The target is the small subunit of molybdopterin converting factor from Actinomycetes.

Target sequence: MQFHFSGLLLRFTGYERSVTVEADSLAEAMRSVRVRFPQLGPVLWDDEGRLRQVHRLIVNGEVVAADTDRPLRDGDEVEFLTAVAGG

Starting minibinder sequence: SLNRLKKKYKKIFLNNLKQAKALLKEAKGKSKKLTDFAEMPVADIKEQLAFVEAVDESDSFKITAFWLKLAKDVFTNEIKEIKKQLKKLN

Predicted complex (target, then binder):
């Protein structure tokens, strides 16, 4: 599956817009990103391990709940967006 | 207070945007690679200005302050780096 990064987050992925991750679930994929980009961890997650409210988690173009796991497939695309529209 | 935080960072980001736009204009005459890099802070500072305007009492003050400081530090560093690269081209 692929993670996509944009905006401010690119400063914490070494300006990589996309990375391929081997994962069978969203939770596994997020753990892999956290390990691969250690500086990204505090930017995305709070001290309780929850996705910070300034970010949206997008799976295949759909906003999903960050605290709910789901299976992933090789063609799946996951994106972290920092969104402010609509409060 | 939240209003004070918003005013502080709006002023900072407006100044960052002014500098980033000037650096982008200078880079366009000198290096395609540096121009492409310099476009990132211009776009992203505009996005953070929109974020500052949208923040309200429903948002965590602590999380908002953390995020805005992080953005300021990123933009300050990138502006400094672009200036450094432009000096190398002169």
């Amino acid at each position: 599956m692929q993670f996509h990064f944009s905006g401010l987050l690119l400063r914490f992925t070494g300006y990589e817009r996309s990375v391929t991750v081997e994962a069978d679930s969203l939770a596994e994929a997020m753990r892999s990103v956290r390990v691969r980009f250690p500086q990204l961890g505090p930017v995305l997650w709070d001290d309780e391990g929850r996705l910070r409210q300034v970010h949206r988690l997008i799976v295949n173009g759909e906003v999903v709940a960050a605290d709910t796991d789901r299976p992933l497939r090789d063609g799946d695309e996951v994106e972290f967006l920092t969104a402010v529209a609509g409060g | 207070s939240l209003n004070r935080l918003k005013k502080k960072y709006k002023k900072i980001f407006l100044n960052n945007l002014k500098q980033a736009k000037a650096l982008l204009k200078e880079a366009k005459g000198k290096s395609k690679k540096l121009t492409d890099f310099a476009e990132m802070p211009v776009a992203d500072i505009k996005e953070q200005l929109a974020f500052v305007e949208a923040v309200d009492e429903s948002d965590s003050f602590k999380i908002t302050a953390f995020w805005l400081k992080l953005a300021k530090d990123v933009f300050t560093n990138e502006i400094k780096e672009i200036k450094k690269q432009l000096k190398k081209l002169n």

All structures and effects on binding described here are computed rather than measured, and reflect how a predictive model judges each interface.

## Mutant 1: Asp59 to Ile

With Asp59 changed to Ile, predicted affinity rises above that of the starting design. The aspartate, in a binder loop, has no stable partner, whereas isoleucine rests against the target's Gln53 and Val54. The backbone of neighbouring binder residue Ser60 also gains a hydrogen bond to that glutamine. A branched, nonpolar side chain probably helps seat the loop, and the mutation is kept.

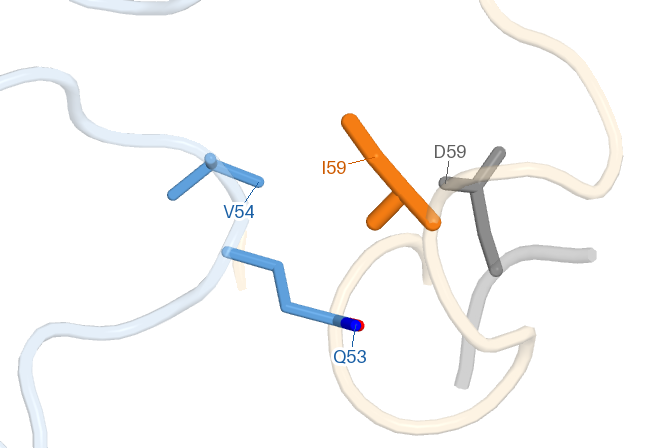
Asp59 to Ile beside target Gln53 and Val54, with the old side chain in gray, the new one in orange and target residues in blue. Throughout, dashed lines are the polar contacts of just the one model drawn; some don't hold up in repeat predictions, and the text doesn't count them.

## Mutant 2: Asp44 to Leu

In the prediction, the Asp44 to Leu mutant looks like a far worse binder than the best design so far. On the binder's second helix, Asp44 lies against the target's Gly7 and forms a salt bridge with its Arg11. Leucine is similarly shaped but uncharged, and the mutant cannot be placed reliably on the target. The charge pair seems to anchor this helix, and Asp44 stays.

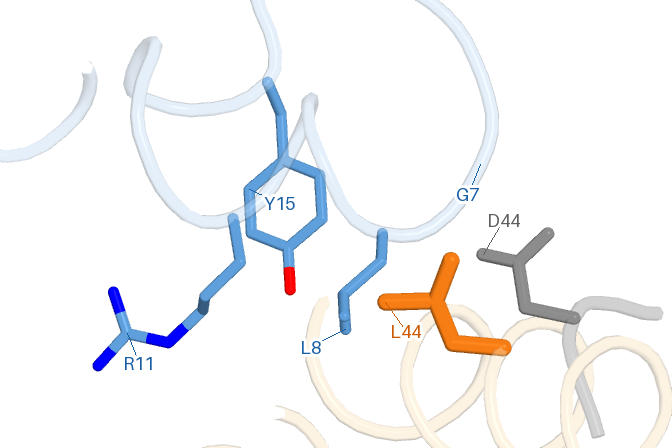
Asp44 to Leu, with target Gly7, Leu8, Arg11 and Tyr15.

## Mutant 3: Asp44 to Ile and Trp67 to Thr

With Asp44 to Ile and Trp67 to Thr, modelled binding is severely impaired. Isoleucine cannot pair with target Arg11, and threonine is probably too small to replace Trp67, which reaches from the binder's third helix to target Leu8, Val54, His55 and Thr82. No reliable arrangement of the complex emerges, and neither mutation is kept. Losing Asp44 could be explanation enough, so the cost of losing the tryptophan remains unknown.

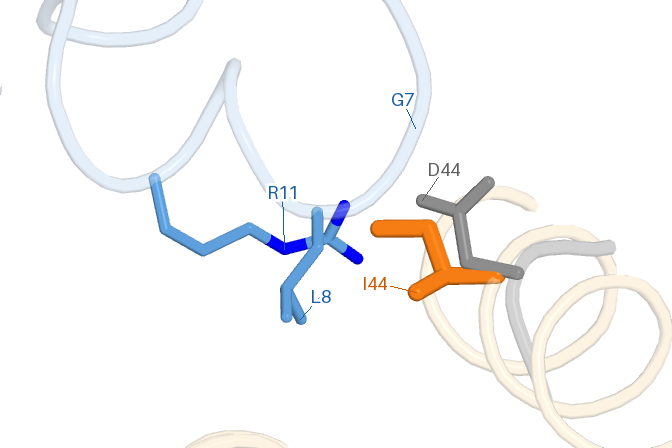
Asp44 to Ile, with the mutant laid onto the earlier design's pose near target Gly7, Leu8 and Arg11.

## Mutant 4: Ile63 to Asp and Glu78 to Asp

After Ile63 to Asp and Glu78 to Asp, the binder is expected to gain affinity over the best design so far. Both positions lie on its third helix. Where Ile63 only touches target Gln53, Asp63 adds a hydrogen bond to that residue's backbone and a salt bridge to target Arg52, although it sits near the like charge of target Asp46. Binder Asp78 keeps the glutamate's salt bridge to target Arg11 but loses its hydrogen bond to target Tyr15. The new polar contacts are a plausible source of the gain, though the two effects cannot be separated. Both mutations are carried forward.

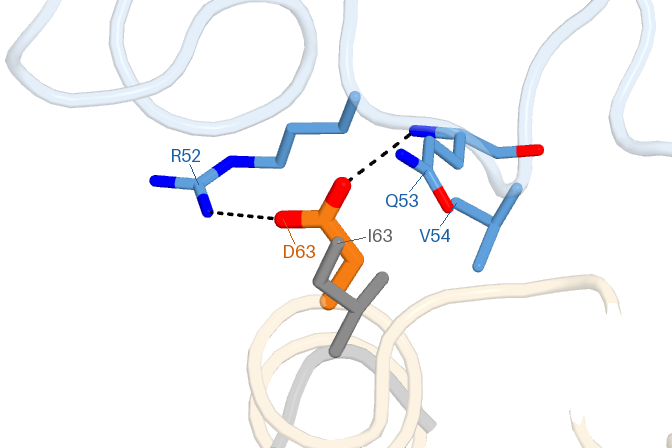
Ile63 to Asp, with target Arg52, Gln53 and Val54.

## Mutant 5: Leu86 to Ile

In this binder, Leu86 to Ile makes little difference to predicted binding. The position is near the end of the third helix, where neither of these similar side chains has a lasting contact with the target. Leucine is retained.

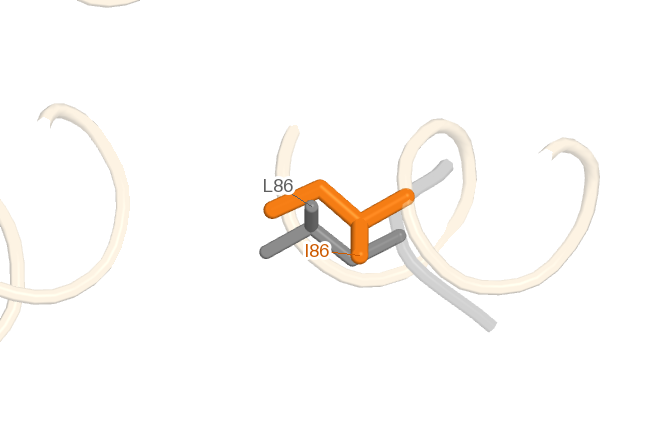
Leu86 to Ile, with no target residue close enough to be drawn.

## Mutant 6: Asp78 to Tyr

According to the structural model, Asp78 to Tyr decreases binding. The bulky, neutral ring gives up the salt bridge to target Arg11 and only grazes target Tyr15. Binder Asp44 loses its bridge to the same arginine, so the likely cost is a positive charge deprived of both acidic partners. Asp78 stays.

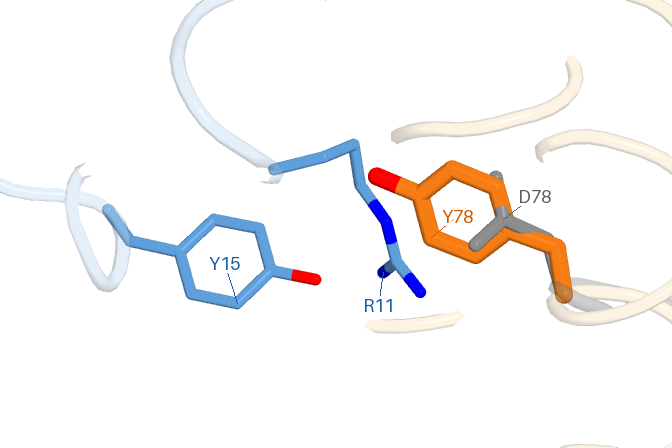
Asp78 to Tyr, with target Arg11 and Tyr15.

## Mutant 7: Asp63 to Phe and Leu70 to Phe

With Asp63 to Phe and Leu70 to Phe, computed affinity sinks far below that of the best design so far. Binder Phe63 lies against target Arg52 and Val54 but cannot form the aspartate's salt bridge or hydrogen bond, and the nearby loop lets go of target Gln53. Binder Phe70 adds target Leu8 to the leucine's partners, Phe12 and Val43. Lost polar bonds and crowding may both contribute, and neither mutation is kept.

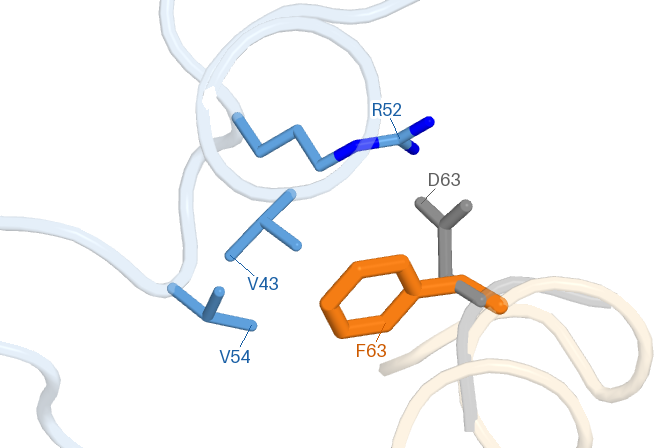
Asp63 to Phe, with the old binder laid onto the new pose near target Val43, Arg52 and Val54.

## Mutant 8: Phe51 to Ile

As modelled, the Phe51 to Ile mutant looks like neither a better nor a worse binder than the best design so far. The ring, on the second helix, rests on target Val54 and Ala83, while isoleucine just brushes target Thr82 and Val84. An aromatic group appears dispensable here, but with nothing gained, Phe51 remains.

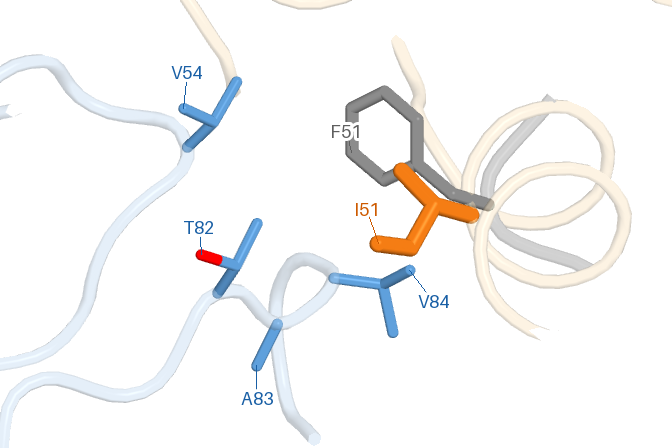
Phe51 to Ile, with target Val54, Thr82, Ala83 and Val84.

## Mutant 9: Ala50 to Val and Ile59 to Trp

Under Ala50 to Val and Ile59 to Trp, predicted binding is preserved. Binder position 50, on the second helix, hardly reaches the target with either side chain. In the loop, tryptophan keeps the contact with target Val54 but not Gln53, and binder Ser60 trades its hydrogen bond to that glutamine for simple contact. The added bulk brings no net benefit, and both mutations are set aside.

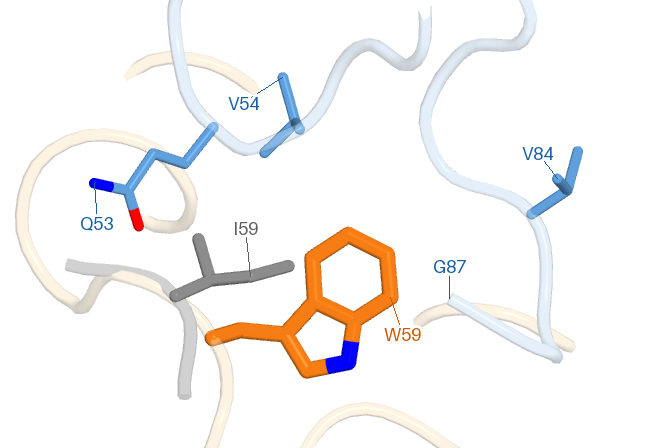
Ile59 to Trp, with target Gln53, Val54, Val84 and Gly87.

## Mutant 10: Val55 to Leu

After Val55 to Leu, the binder is expected to roughly match the best design so far in affinity. This loop valine has no consistent target contact, and the longer leucine only skims target Val84. Binder Ile59 meanwhile shifts from target Val54 to Val84, apparently an even exchange of nonpolar partners. Val55 is retained.

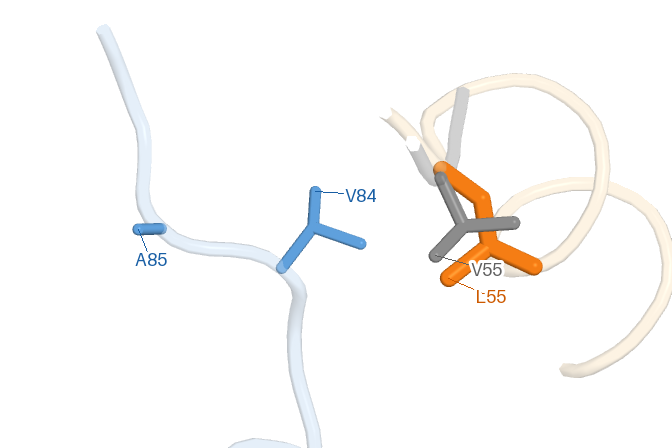
Val55 to Leu, with target Val84 and Ala85.

## Mutant 11: Ala71 to Trp

In this binder, Ala71 to Trp sharply reduces predicted binding. The alanine, on the third helix, just reaches target Leu8, while tryptophan presses against target Leu8, Arg11 and Phe12. However, binder Asp44, Ala54 and Val74 lose contact with target Gly7, Ala85 and Leu8, respectively. The large ring may act as a wedge between surfaces that already fit, and it is not kept.

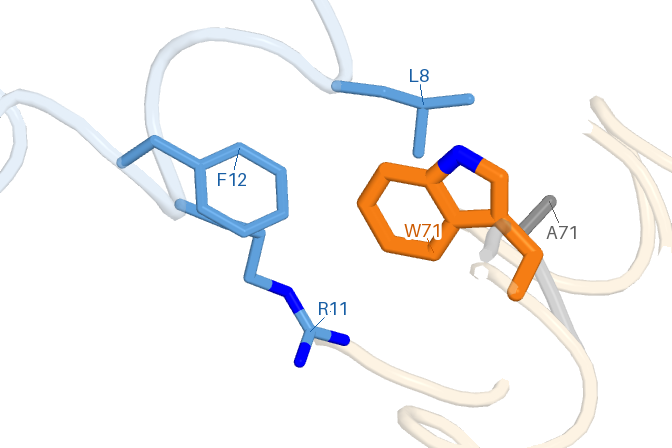
Ala71 to Trp, with target Leu8, Arg11 and Phe12.

## Mutant 12: Pro41 to Leu

According to the structural model, Pro41 to Leu increases binding. Both side chains make only glancing contact with target Arg11. Elsewhere, binder Trp67 gains target Ala83, while binder Phe51 and Val74 lose target Val54 and Leu8, so the contacts offer no clear explanation. Proline lacks the backbone hydrogen needed for regular helical bonding, and leucine may steady the second helix about a turn before Asp44. The mutation is carried forward.

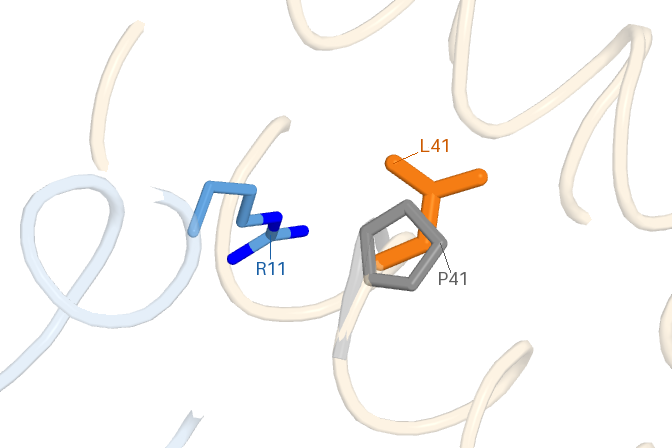
Pro41 to Leu, with target Arg11.

## Mutant 13: Ser60 to Gln

The predicted affinity of the Ser60 to Gln mutant stays level with that of the best design so far. This loop position bonds to target Gln53 through its backbone, which either residue can do. Glutamine adds contact with the same partner, and binder Lys62 forms a salt bridge with target Asp46, without evident benefit. Serine stays.

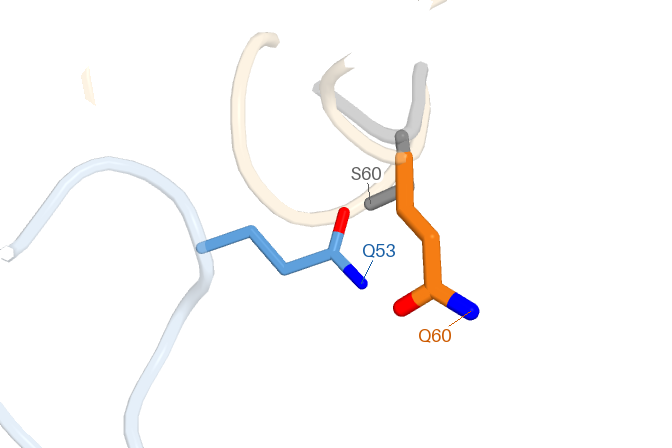
Ser60 to Gln, with target Gln53.

## Mutant 14: Leu70 to Tyr

In the prediction, the Leu70 to Tyr mutant looks like a much poorer binder than the best design so far. Leucine sits against the target's nonpolar Phe12 and Val43. Tyrosine keeps both partners and adds a hydrogen bond to the backbone of target Leu8, while binder Val74 loses target Phe12 and picks up Leu8. A rigid ring may fit this patch badly, which would also agree with the double mutant containing Phe70. Leucine is retained.

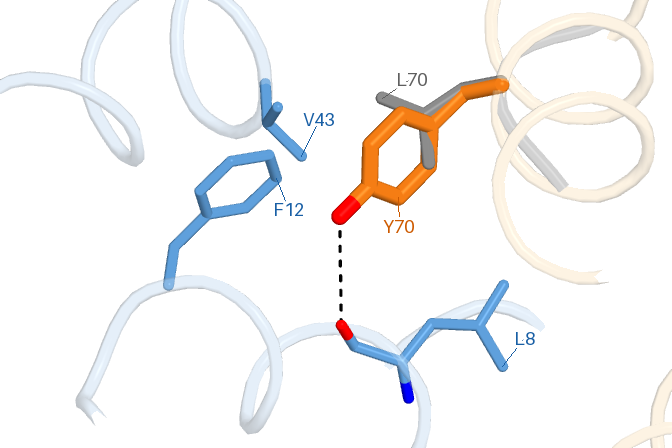
Leu70 to Tyr, with target Leu8, Phe12 and Val43.

## Mutant 15: Ala71 to Gln

With Ala71 to Gln, computed binding is greatly impaired. Glutamine makes fuller contact with target Leu8 than alanine does, but binder Phe37, Asp44 and Val74 part from target Tyr15, Gly7 and Phe12, respectively. Since a flexible amide and an aromatic ring both fare badly here, size is the likely common problem. Ala71 stays.

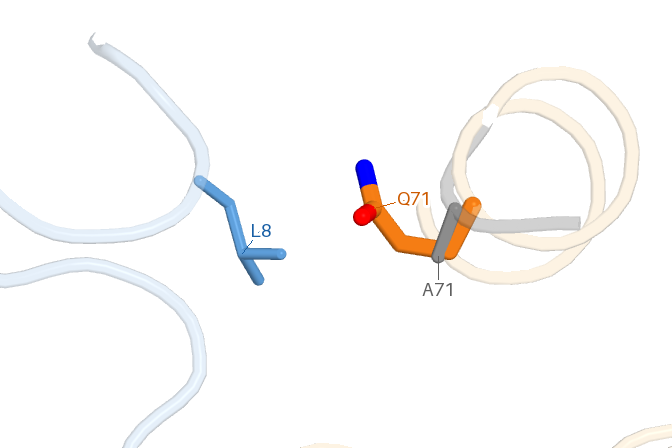
Ala71 to Gln, with target Leu8.

## Mutant 16: Ser60 to Thr and Phe66 to Met

After Ser60 to Thr and Phe66 to Met, the binder is expected to lose affinity relative to the best design so far. Threonine preserves the loop's backbone hydrogen bond to target Gln53. On the third helix, Phe66 spans target Val43 and Arg52, whereas methionine reaches only the arginine. The lost nonpolar contact may explain the decline, although neither mutation is tested alone. Both are dropped.

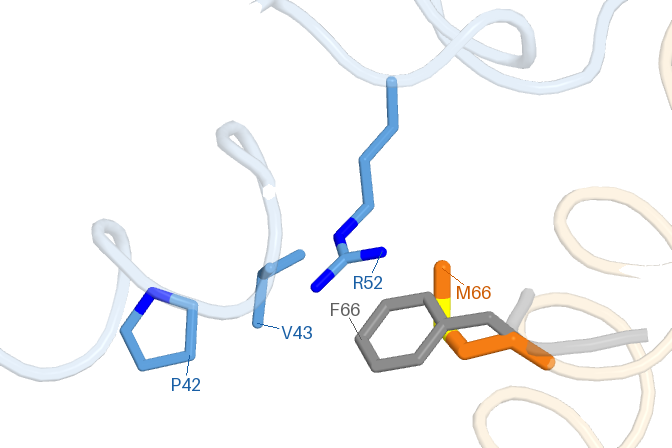
Phe66 to Met, with target Pro42, Val43 and Arg52.

## Mutant 17: Asp63 to Glu and Asp78 to Ser

In this binder, Asp63 to Glu together with Asp78 to Ser reduces predicted binding. The longer glutamate keeps the salt bridge to target Arg52 but loses the hydrogen bond to the backbone of target Gln53. Serine offers target Arg11 a hydrogen bond in place of a salt bridge. Either change could account for the loss, and both aspartates remain.

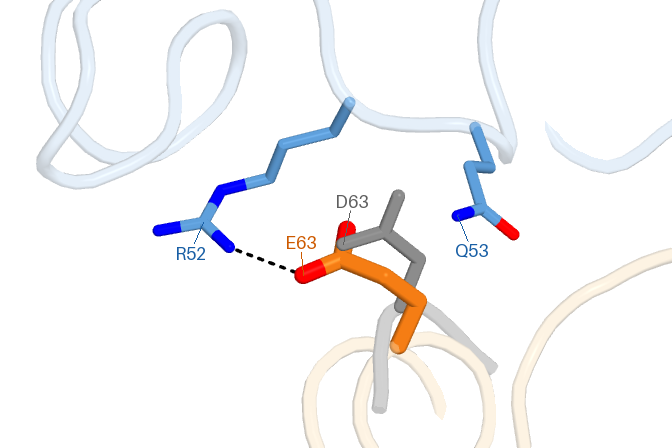
Asp63 to Glu, with target Arg52 and Gln53.

## The final design and what the target favors

The best design overall is mutant 12, which carries Pro41 to Leu, Asp59 to Ile, Ile63 to Asp and Glu78 to Asp. It is predicted to bind far better than the starting design, and its interface is modelled with confidence.

Final sequence: SLNRLKKKYKKIFLNNLKQAKALLKEAKGKSKKLTDFAEMLVADIKEQLAFVEAVDESISFKDTAFWLKLAKDVFTNDIKEIKKQLKKLN

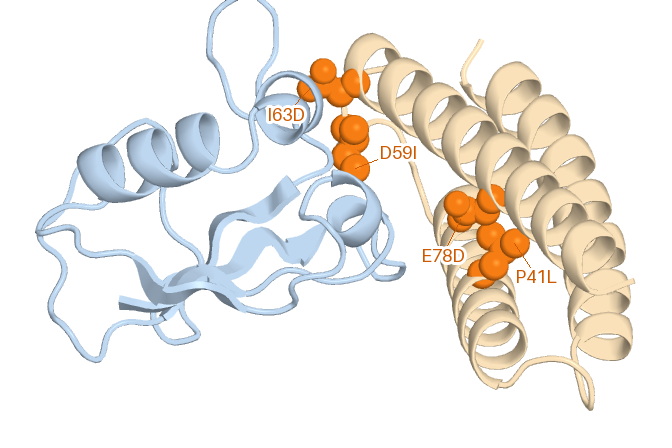
The whole final complex, with the target in pale blue, the binder in pale orange and the side chains that differ from the start as orange spheres.

The predictions favor a binder that meets two target arginines with short acidic side chains. Binder Asp44 and Asp78 pair with target Arg11, while binder Asp63 pairs with target Arg52 and bonds to the backbone of the adjacent Gln53. Between these sites, the binder's Phe66, Trp67, Leu70, Val74 and Phe75 cover a largely nonpolar surface that includes target Leu8, Phe12, Val43 and Val54. A nonpolar residue at binder position 59 extends that cover, and leucine is preferred to proline at 41, perhaps because it supports the helix.

Binder positions 50, 51, 55, 60 and 86 each tolerate some change without predicted gain. The changes to avoid are removing the acidic partners of the arginines, placing an aromatic ring at binder position 70 and enlarging the alanine at 71. At those last two positions, larger side chains touch more of the target, yet the designs carrying them are predicted to bind far worse.